The target was a Pseudomonadota protein containing an Activator of Hsp90 ATPase homologue 1/2-like C-terminal domain, with this sequence: MKIITETKIPAPLDVVWHAFNDPNDILQWDSCGEWHTITASNDLKVGGLLELRIESKVGKSGFDFAAIYTQVETNRLIEWRQMDDDRLIRVDFSENGTGTIVRQTFNADPTIPSNEERADWQGVLDNFGRYVTAKHNI

The starting binder was a 116-residue nanobody: EVQLVESGGGLVQPGRSLTLSCAASGFDVDLFSMGWYRQAPGKQRELVAAIYKEEIKYADSVKGRFTISRDNAKNSIYLQMNSLRPEDTALYYCAASVAGYLVRYWGQGTQVTVSS

In silico complex, binder last:
Amino acid sequence: MKIITETKIPAPLDVVWHAFNDPNDILQWDSCGEWHTITASNDLKVGGLLELRIESKVGKSGFDFAAIYTQVETNRLIEWRQMDDDRLIRVDFSENGTGTIVRQTFNADPTIPSNEERADWQGVLDNFGRYVTAKHNI
Amino acid sequence: EVQLVESGGGLVQPGRSLTLSCAASGFDVDLFSMGWYRQAPGKQRELVAAIYKEEIKYADSVKGRFTISRDNAKNSIYLQMNSLRPEDTALYYCAASVAGYLVRYWGQGTQVTVSS
Repeated sequence: MKIITETKIPAPLDVVWHAFNDPNDILQWDSCGEWHTITASNDLKVGGLLELRIESKVGKSGFDFAAIYTQVETNRLIEWRQMDDDRLIRVDFSENGTGTIVRQTFNADPTIPSNEERADWQGVLDNFGRYVTAKHNI
Repeated sequence: EVQLVESGGGLVQPGRSLTLSCAASGFDVDLFSMGWYRQAPGKQRELVAAIYKEEIKYADSVKGRFTISRDNAKNSIYLQMNSLRPEDTALYYCAASVAGYLVRYWGQGTQVTVSS
């Protein structure tokens, strides 16, 4: 089963692209429910690694995330998979009027109710959109 | 660091029971989606049972025979396997996932063999 999340951001595509991929920006917006990213590095090229340290907001639990990029087309799309899994995520960036649409597409995790998985991913994407909107309009 | 260690596998006769254990370290099992998968020779790995928050899910082939449980104090999950059949023979894996991220961790697996 495929999950699709999407948001429209009132900012130029290159601004949105940079904020999505820059490690310093990632630290500000990458938060999901009980989780937030505390370190990030991003080698944004095919075969490059995205590496995050993600920790519980309430203290003691955490995990490392590592993914390898399988596609990178500046200002248009990225695709990666987690190093220890074969699940792919595709992120598409497109212009729409005076804003940018960001769309994420991936296969659902069978251990998680799909509506809850979609809601968590959409929540992070909405956080991203709020972050870019606030930063760009200062 | 995330670690998952399975135990409790073995050789059993059809109709008997086994309990598998998965001890987790480096994270709290109640914050992750936890699952048991199995892989029989020449087959793809398949989900057997999962526990996420208050929700439990089973594969149709094991429903009514297997029970997943979680013990937060021991930071472990279990799979109680009753009425075992030869087709349950497989390498059983514990897995942990996080909603909102494409991340899944695997244990090394524990072999279950059901034969007379």

Residues are numbered sequentially along each chain, not by an antibody scheme. The site on the target combined hydrophobic strand residues, including Trp35, Ile54, Phe63, Phe65 and Ile89, with a helix carrying Glu116, Asp120 and Trp121. It also took in an acidic loop around Asp85 and a loop running from Asp109 to Pro113. All structures were computed, and every verdict on binding is a prediction drawn from the modelled interface, not a measurement. Each candidate was compared with the best design so far, called the reference.

The first candidate, Tyr101Asn in CDR3, was predicted to bind worse than the starting design. The tyrosine had rested against target Asp30, Cys32, Trp35 and Ile54. With asparagine the binder could not be placed reliably, so the explanation is an inference: a short polar amide probably could not replace a ring on this largely hydrophobic patch.

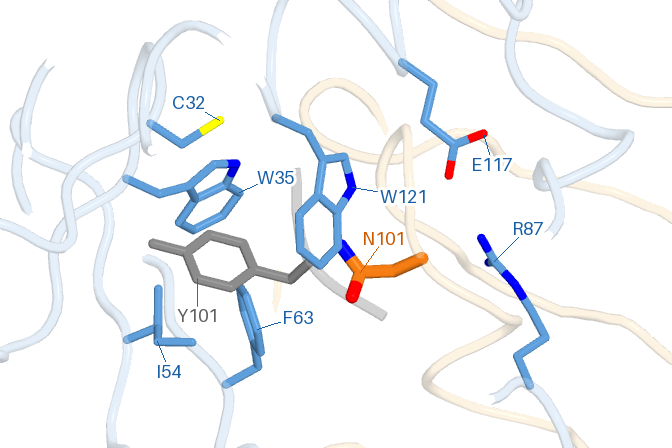
Tyr101Asn laid onto the earlier design's pose near target Cys32, Trp35 and Ile54, with the old side chain gray, the new one orange and target residues blue. Only one of the repeated predictions is pictured each time, with dashes for its possible hydrogen bonds; a bond that most other predictions lack is treated as absent in the text.

Pairing Ser33Tyr in CDR1 with Tyr101Leu was expected to reduce affinity greatly. Binder Ser33 had hydrogen-bonded to target Thr111, including its backbone, and lain against Ile112. No dependable pose emerged for this candidate. A bulky tyrosine may have crowded that target loop, but its effect could not be separated from the loss of the ring at binder position 101.

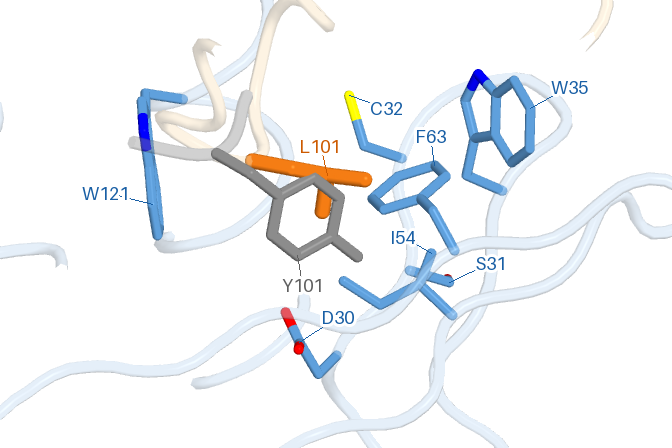
Tyr101Leu beside target Asp30, Cys32, Trp35 and Ile54.

Tyr52Thr in CDR2 was expected to give a weaker binder. The tyrosine had covered target Ile112 and Pro113, whereas threonine made a hydrogen bond to target Glu116. Binder Glu55 picked up contact with target Pro113, but binder Ser33 lost its hydrogen bonds to target Thr111. The new polar contact apparently did not repay a looser hold on the loop.

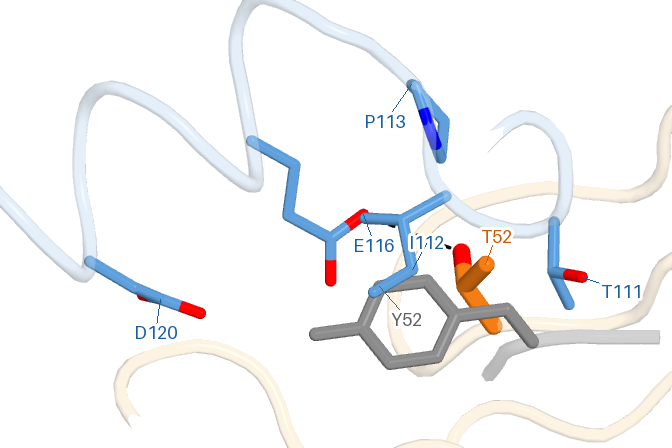
Tyr52Thr with target Thr111, Ile112, Pro113 and Glu116.

Gly26Tyr in CDR1 left predicted affinity about the same, and the starting design remained the reference. Both glycine and tyrosine only grazed target Gly62, so the added ring found little to engage. Elsewhere, binder Ala99 lost contact with target Ile112 at no evident cost.

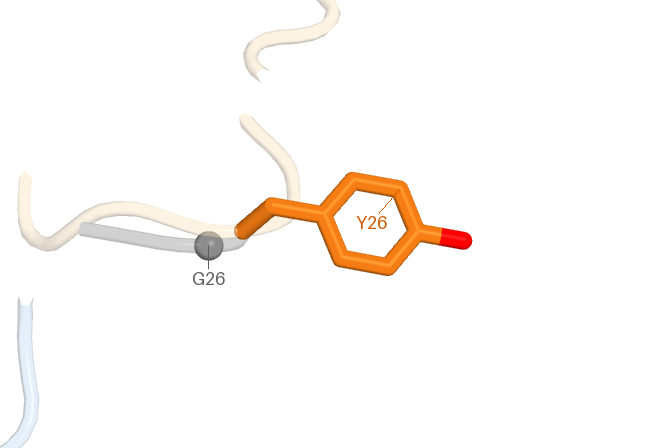
Gly26Tyr, with no target residue near enough to be drawn.

The candidate combining Ala50Leu in CDR2 with Gly100Ile and Tyr105Ile in CDR3 was predicted to bind worse. Binder Leu50 extended alanine's contact with target Thr111 to Ile112 and Pro113, and binder Ile100 settled against target Cys32, Asp120, Trp121 and Val124, where glycine had made little contact. However, binder Ile105 lost the tyrosine's hydrogen bond to the backbone of target Asp64. Among other rearrangements, binder Phe32 left target Phe63 and binder Ser33 lost a hydrogen bond to target Thr111. These losses may have outweighed the added packing, though no single change could be blamed.

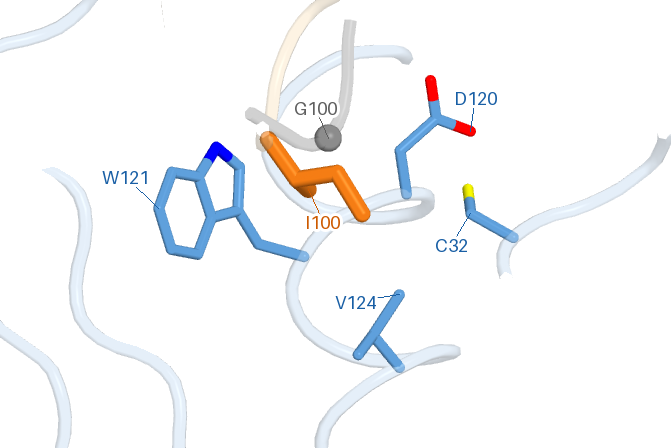
Gly100Ile among target Cys32, Asp120, Trp121 and Val124.

Together, Phe27Gln in CDR1 and Leu102Trp and Arg104Lys in CDR3 were expected to reduce affinity. Binder Leu102 had nestled among target Arg87, Ile89, Phe106 and Trp121, but the pose shifted and tryptophan lay against Gln82 and Asp85 instead. Binder Lys104 kept arginine's salt bridge to target Asp109 but lost the one to Asp85, along with the backbone hydrogen bond to Gln82. Binder Gln27 made fuller contact with target Ser61 than phenylalanine had, which seemingly did not offset the disturbance in CDR3.

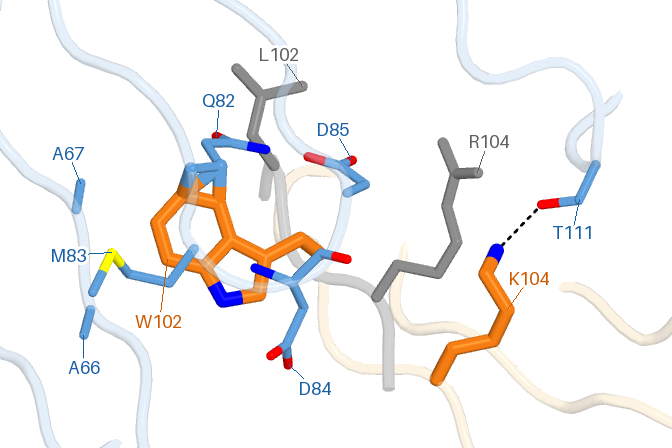
Leu102Trp and Arg104Lys near target Gln82, Asp84 and Asp85.

With Lys57Trp in CDR2, the binder was predicted to bind about as well as the reference, and the change was not kept. Lysine had hydrogen-bonded to the backbone of target Pro110, while tryptophan found no lasting partner. That bond therefore seemed to contribute little.

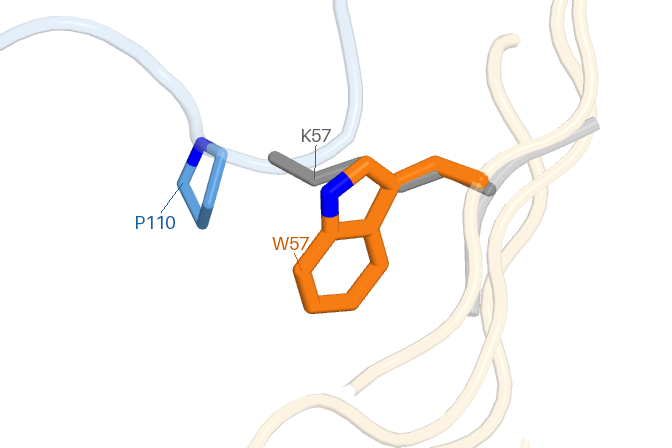
Lys57Trp next to target Pro110.

Tyr101Phe was expected to enhance affinity, and this candidate became the reference. Without the hydroxyl, the ring still met target Cys32, Trp35 and Ile54, though no longer Asp30. Binder Arg104 gained a salt bridge to target Asp86, and binder Asp28 lost its backbone hydrogen bond to target Ser61. A plausible reading was that the patch suited an aromatic ring but gave little return for shielding a hydroxyl from water.

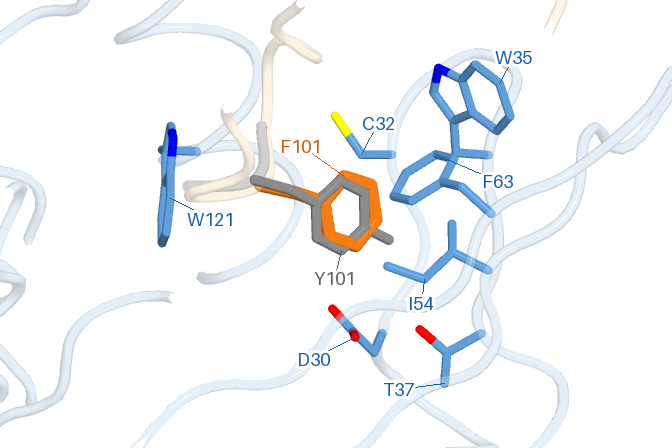
Tyr101Phe with target Asp30, Cys32, Trp35 and Ile54.

Adding Ala99Ser and Leu102Ala in CDR3 gave a candidate predicted to bind better, and both changes were carried forward. Binder Ser99 retained alanine's contact with target Ile112 and also reached Asp120, whose carboxylate is a natural partner for a hydroxyl, forming a hydrogen bond. Binder Ala102 kept leucine's contacts with target Ile89 and Trp121, gave up Arg87 and Leu88, and touched Trp80. The new bond, an easier fit or both may have helped, even though binder Glu55 now sat near the like charge of target Glu116.

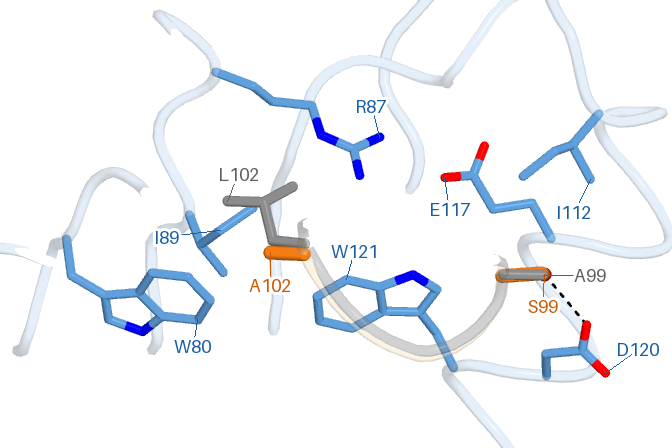
Leu102Ala and Ala99Ser among target Trp80, Ile89, Ile112, Asp120 and Trp121.

A candidate carrying Leu31Pro and Phe32Tyr in CDR1, plus Tyr52Gly, was expected to be a much weaker binder. In the reference, binder Leu31 and Phe32 both leaned on target Trp35, with the phenylalanine also meeting Phe63, and binder Tyr52 spanned target Ile112, Pro113 and Glu116. The candidate had no trustworthy pose. Proline restricts the backbone, tyrosine adds a polar group and glycine removes a side chain, so any of the three could have contributed.

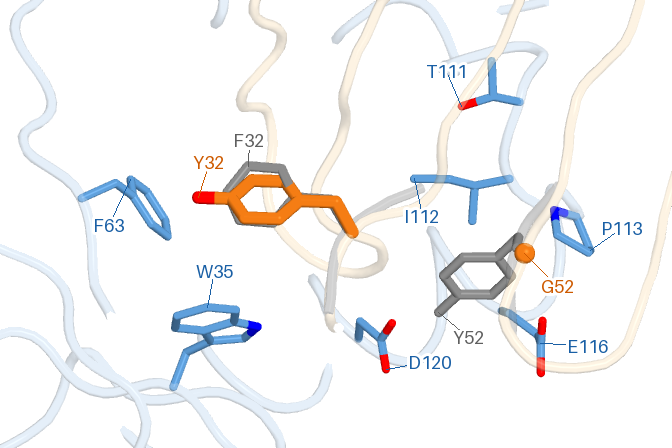
Tyr52Gly and Phe32Tyr laid onto the earlier design's pose, with target Trp35, Phe63, Ile112 and Pro113.

On its own, Ala50Asn was expected to reduce affinity sharply. Alanine had sat against target Thr111, and asparagine hydrogen-bonded to that residue's backbone in a shifted pose. Binder Ser33 lost its own bond to the same backbone, while binder Leu31 and Phe32 parted from target Trp35 and Phe63, respectively. New links to target Lys60 and Asp120 did not compensate. Since leucine here had also been part of an unfavourable candidate, the position probably had little spare room.

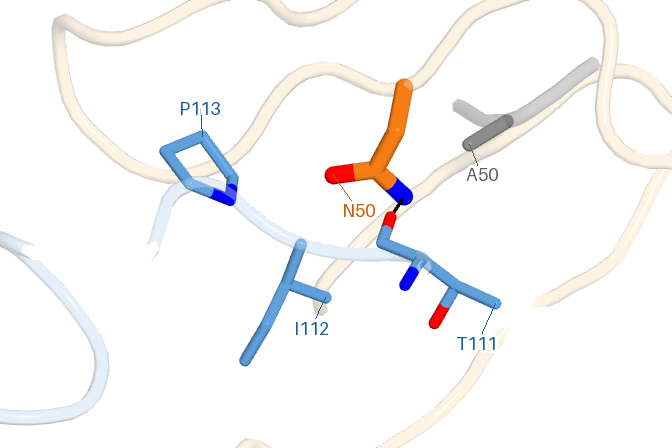
Ala50Asn beside target Thr111, Ile112 and Pro113.

Tyr52Leu with Arg104Asn was predicted to bind far worse. The changes removed the ring lying over target Ile112, Pro113 and Glu116 and the positive charge paired with target Asp85. The modelled placement was too uncertain to show new contacts, and either loss might have mattered.

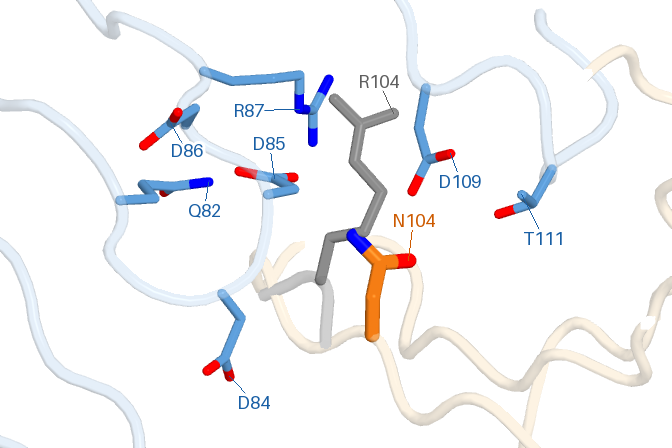
Arg104Asn near target Gln82, Asp85, Asp86 and Asp109.

The combination of Ser99Thr and Phe101His was expected to yield a weaker binder. Binder Thr99 touched target Glu117 and Asp120 but lacked serine's hydrogen bond and its contact with target Ile112. Binder His101 hydrogen-bonded to target Asp30 and stayed against Ile54, yet lost Ser31, Cys32 and Trp35. Binder Ala102 also slipped off target Trp80. A more polar ring and a branched side chain were both plausible causes.

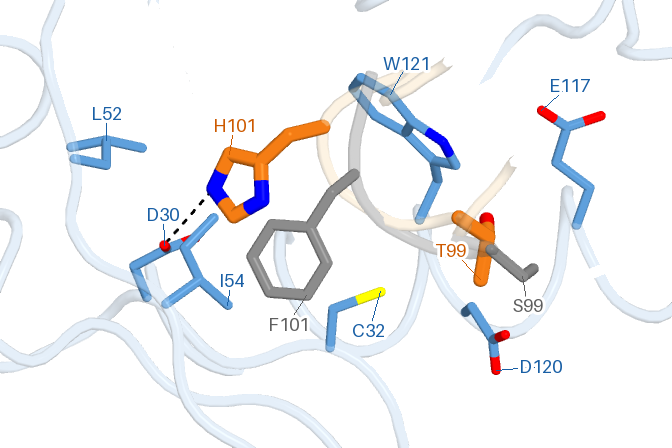
Phe101His and Ser99Thr with target Asp30, Ile54, Glu117 and Asp120.

Three changes in the binder's CDR1, Asp30Ser, Leu31Met and Ser33Ala, were together expected to enhance affinity, and they entered the reference. Binder position 30 had no stable contact before or after. The longer, flexible binder Met31 kept target Trp35 and added Glu34. Binder Ala33 gave up serine's hydrogen bonds and simply rested on target Thr111, while binder Tyr37 in the framework switched from packing against that threonine to hydrogen-bonding with it. The loop's polar groups thus still had a partner, although the gain could not be assigned to any one change.

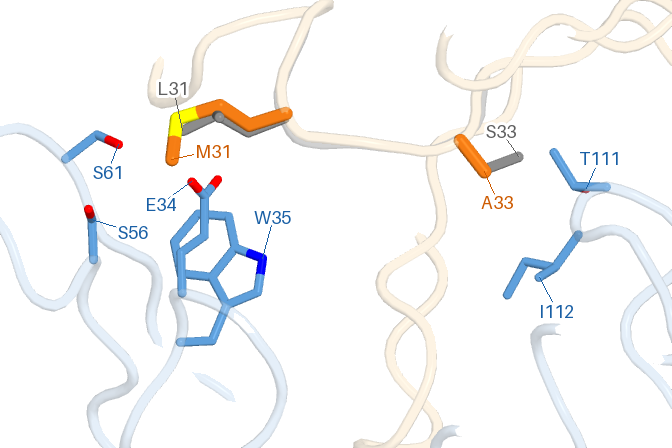
Leu31Met and Ser33Ala with target Glu34, Trp35, Thr111 and Ile112.

Met34Leu in CDR1 with Gly100Met was expected to leave affinity essentially unchanged, and neither was adopted. Either residue at binder position 34 only brushed target Thr111. Binder Met100 reached target Asp30, Ser31, Trp35 and His36, but binder Phe101 lost target Ser31 and Cys32, and binder Ser99 lost target Ile112. The pair appeared mainly to redistribute contacts.

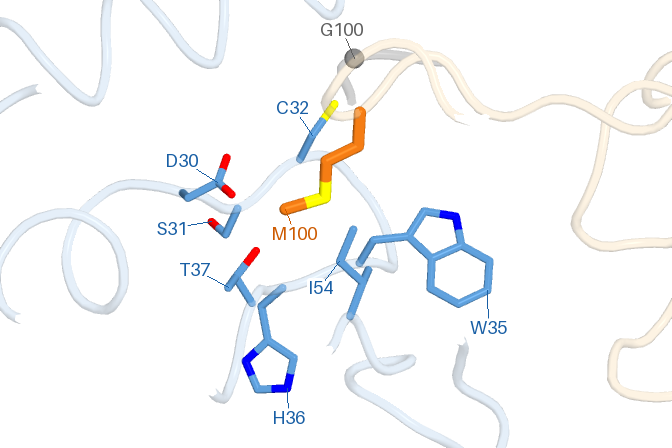
Gly100Met beside target Asp30, Ser31, Trp35 and His36.

The Ala102Trp candidate was predicted to bind worse. Tryptophan kept alanine's contacts with target Ile89 and Trp121 and added Phe65, Trp80 and Phe106. However, binder Lys53 lost its salt bridge to target Glu116, and binder Arg104 no longer lay against target Asp109. Fitting so large a ring may have strained the rest of the interface, but the local contacts alone did not explain the result.

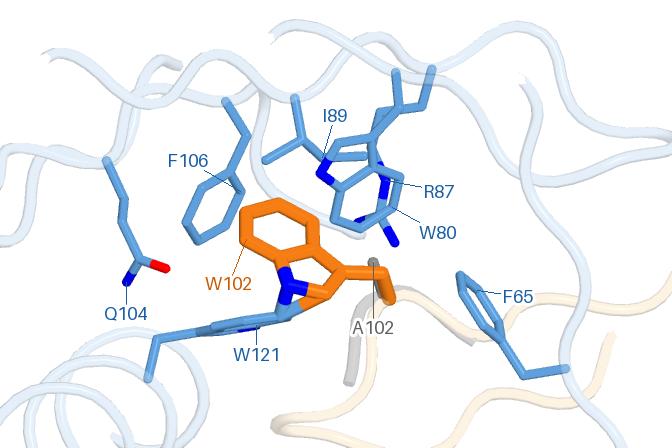
Ala102Trp among target Phe65, Trp80, Ile89, Phe106 and Trp121.

The best design overall carried Asp30Ser, Leu31Met, Ser33Ala, Ala99Ser, Tyr101Phe and Leu102Ala. It was predicted to bind far better than the starting nanobody, and its interface was modelled with confidence. Its sequence was: EVQLVESGGGLVQPGRSLTLSCAASGFDVSMFAMGWYRQAPGKQRELVAAIYKEEIKYADSVKGRFTISRDNAKNSIYLQMNSLRPEDTALYYCAASVSGFAVRYWGQGTQVTVSS

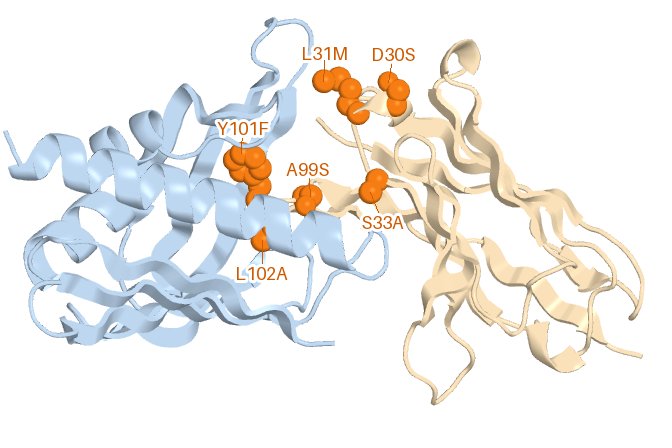
The whole final complex, with the target pale blue, the binder pale orange and side chains that differ from the start as orange spheres.

The predictions favoured a binder that covered target Trp35, Ile54, Phe63 and Phe65 with nonpolar side chains, supplied here by binder Met31, Phe32, Val98, Phe101 and Val103. Phenylalanine at binder position 101 was the only improvement isolated by a single change, and the two valines were never varied. Along the target's Thr111 loop, the preferred arrangement was small residues at binder positions 33 and 50, hydrogen bonds from binder Tyr37, and a ring at binder position 52 over target Pro113. Acidic target residues were met by donors and positive charges: binder Ser99 at target Asp120, binder Tyr52 and Lys53 at target Glu116, and binder Arg104 at target Asp85, Asp86 and Asp109. Alanine sufficed at binder position 102, facing target Ile89 and Trp121. Support for the choices at binder positions 31, 32, 33, 99 and 104 came only from combined changes and was less certain.

The clearest things to avoid, by these predictions, were short polar replacements for the rings at binder positions 52 and 101, asparagine at 50 and tryptophan at 102. Extra bulk at binder positions 26, 57 and 100 brought no predicted gain in the candidates that carried it, and new local contacts often failed to pay when established ones were lost elsewhere.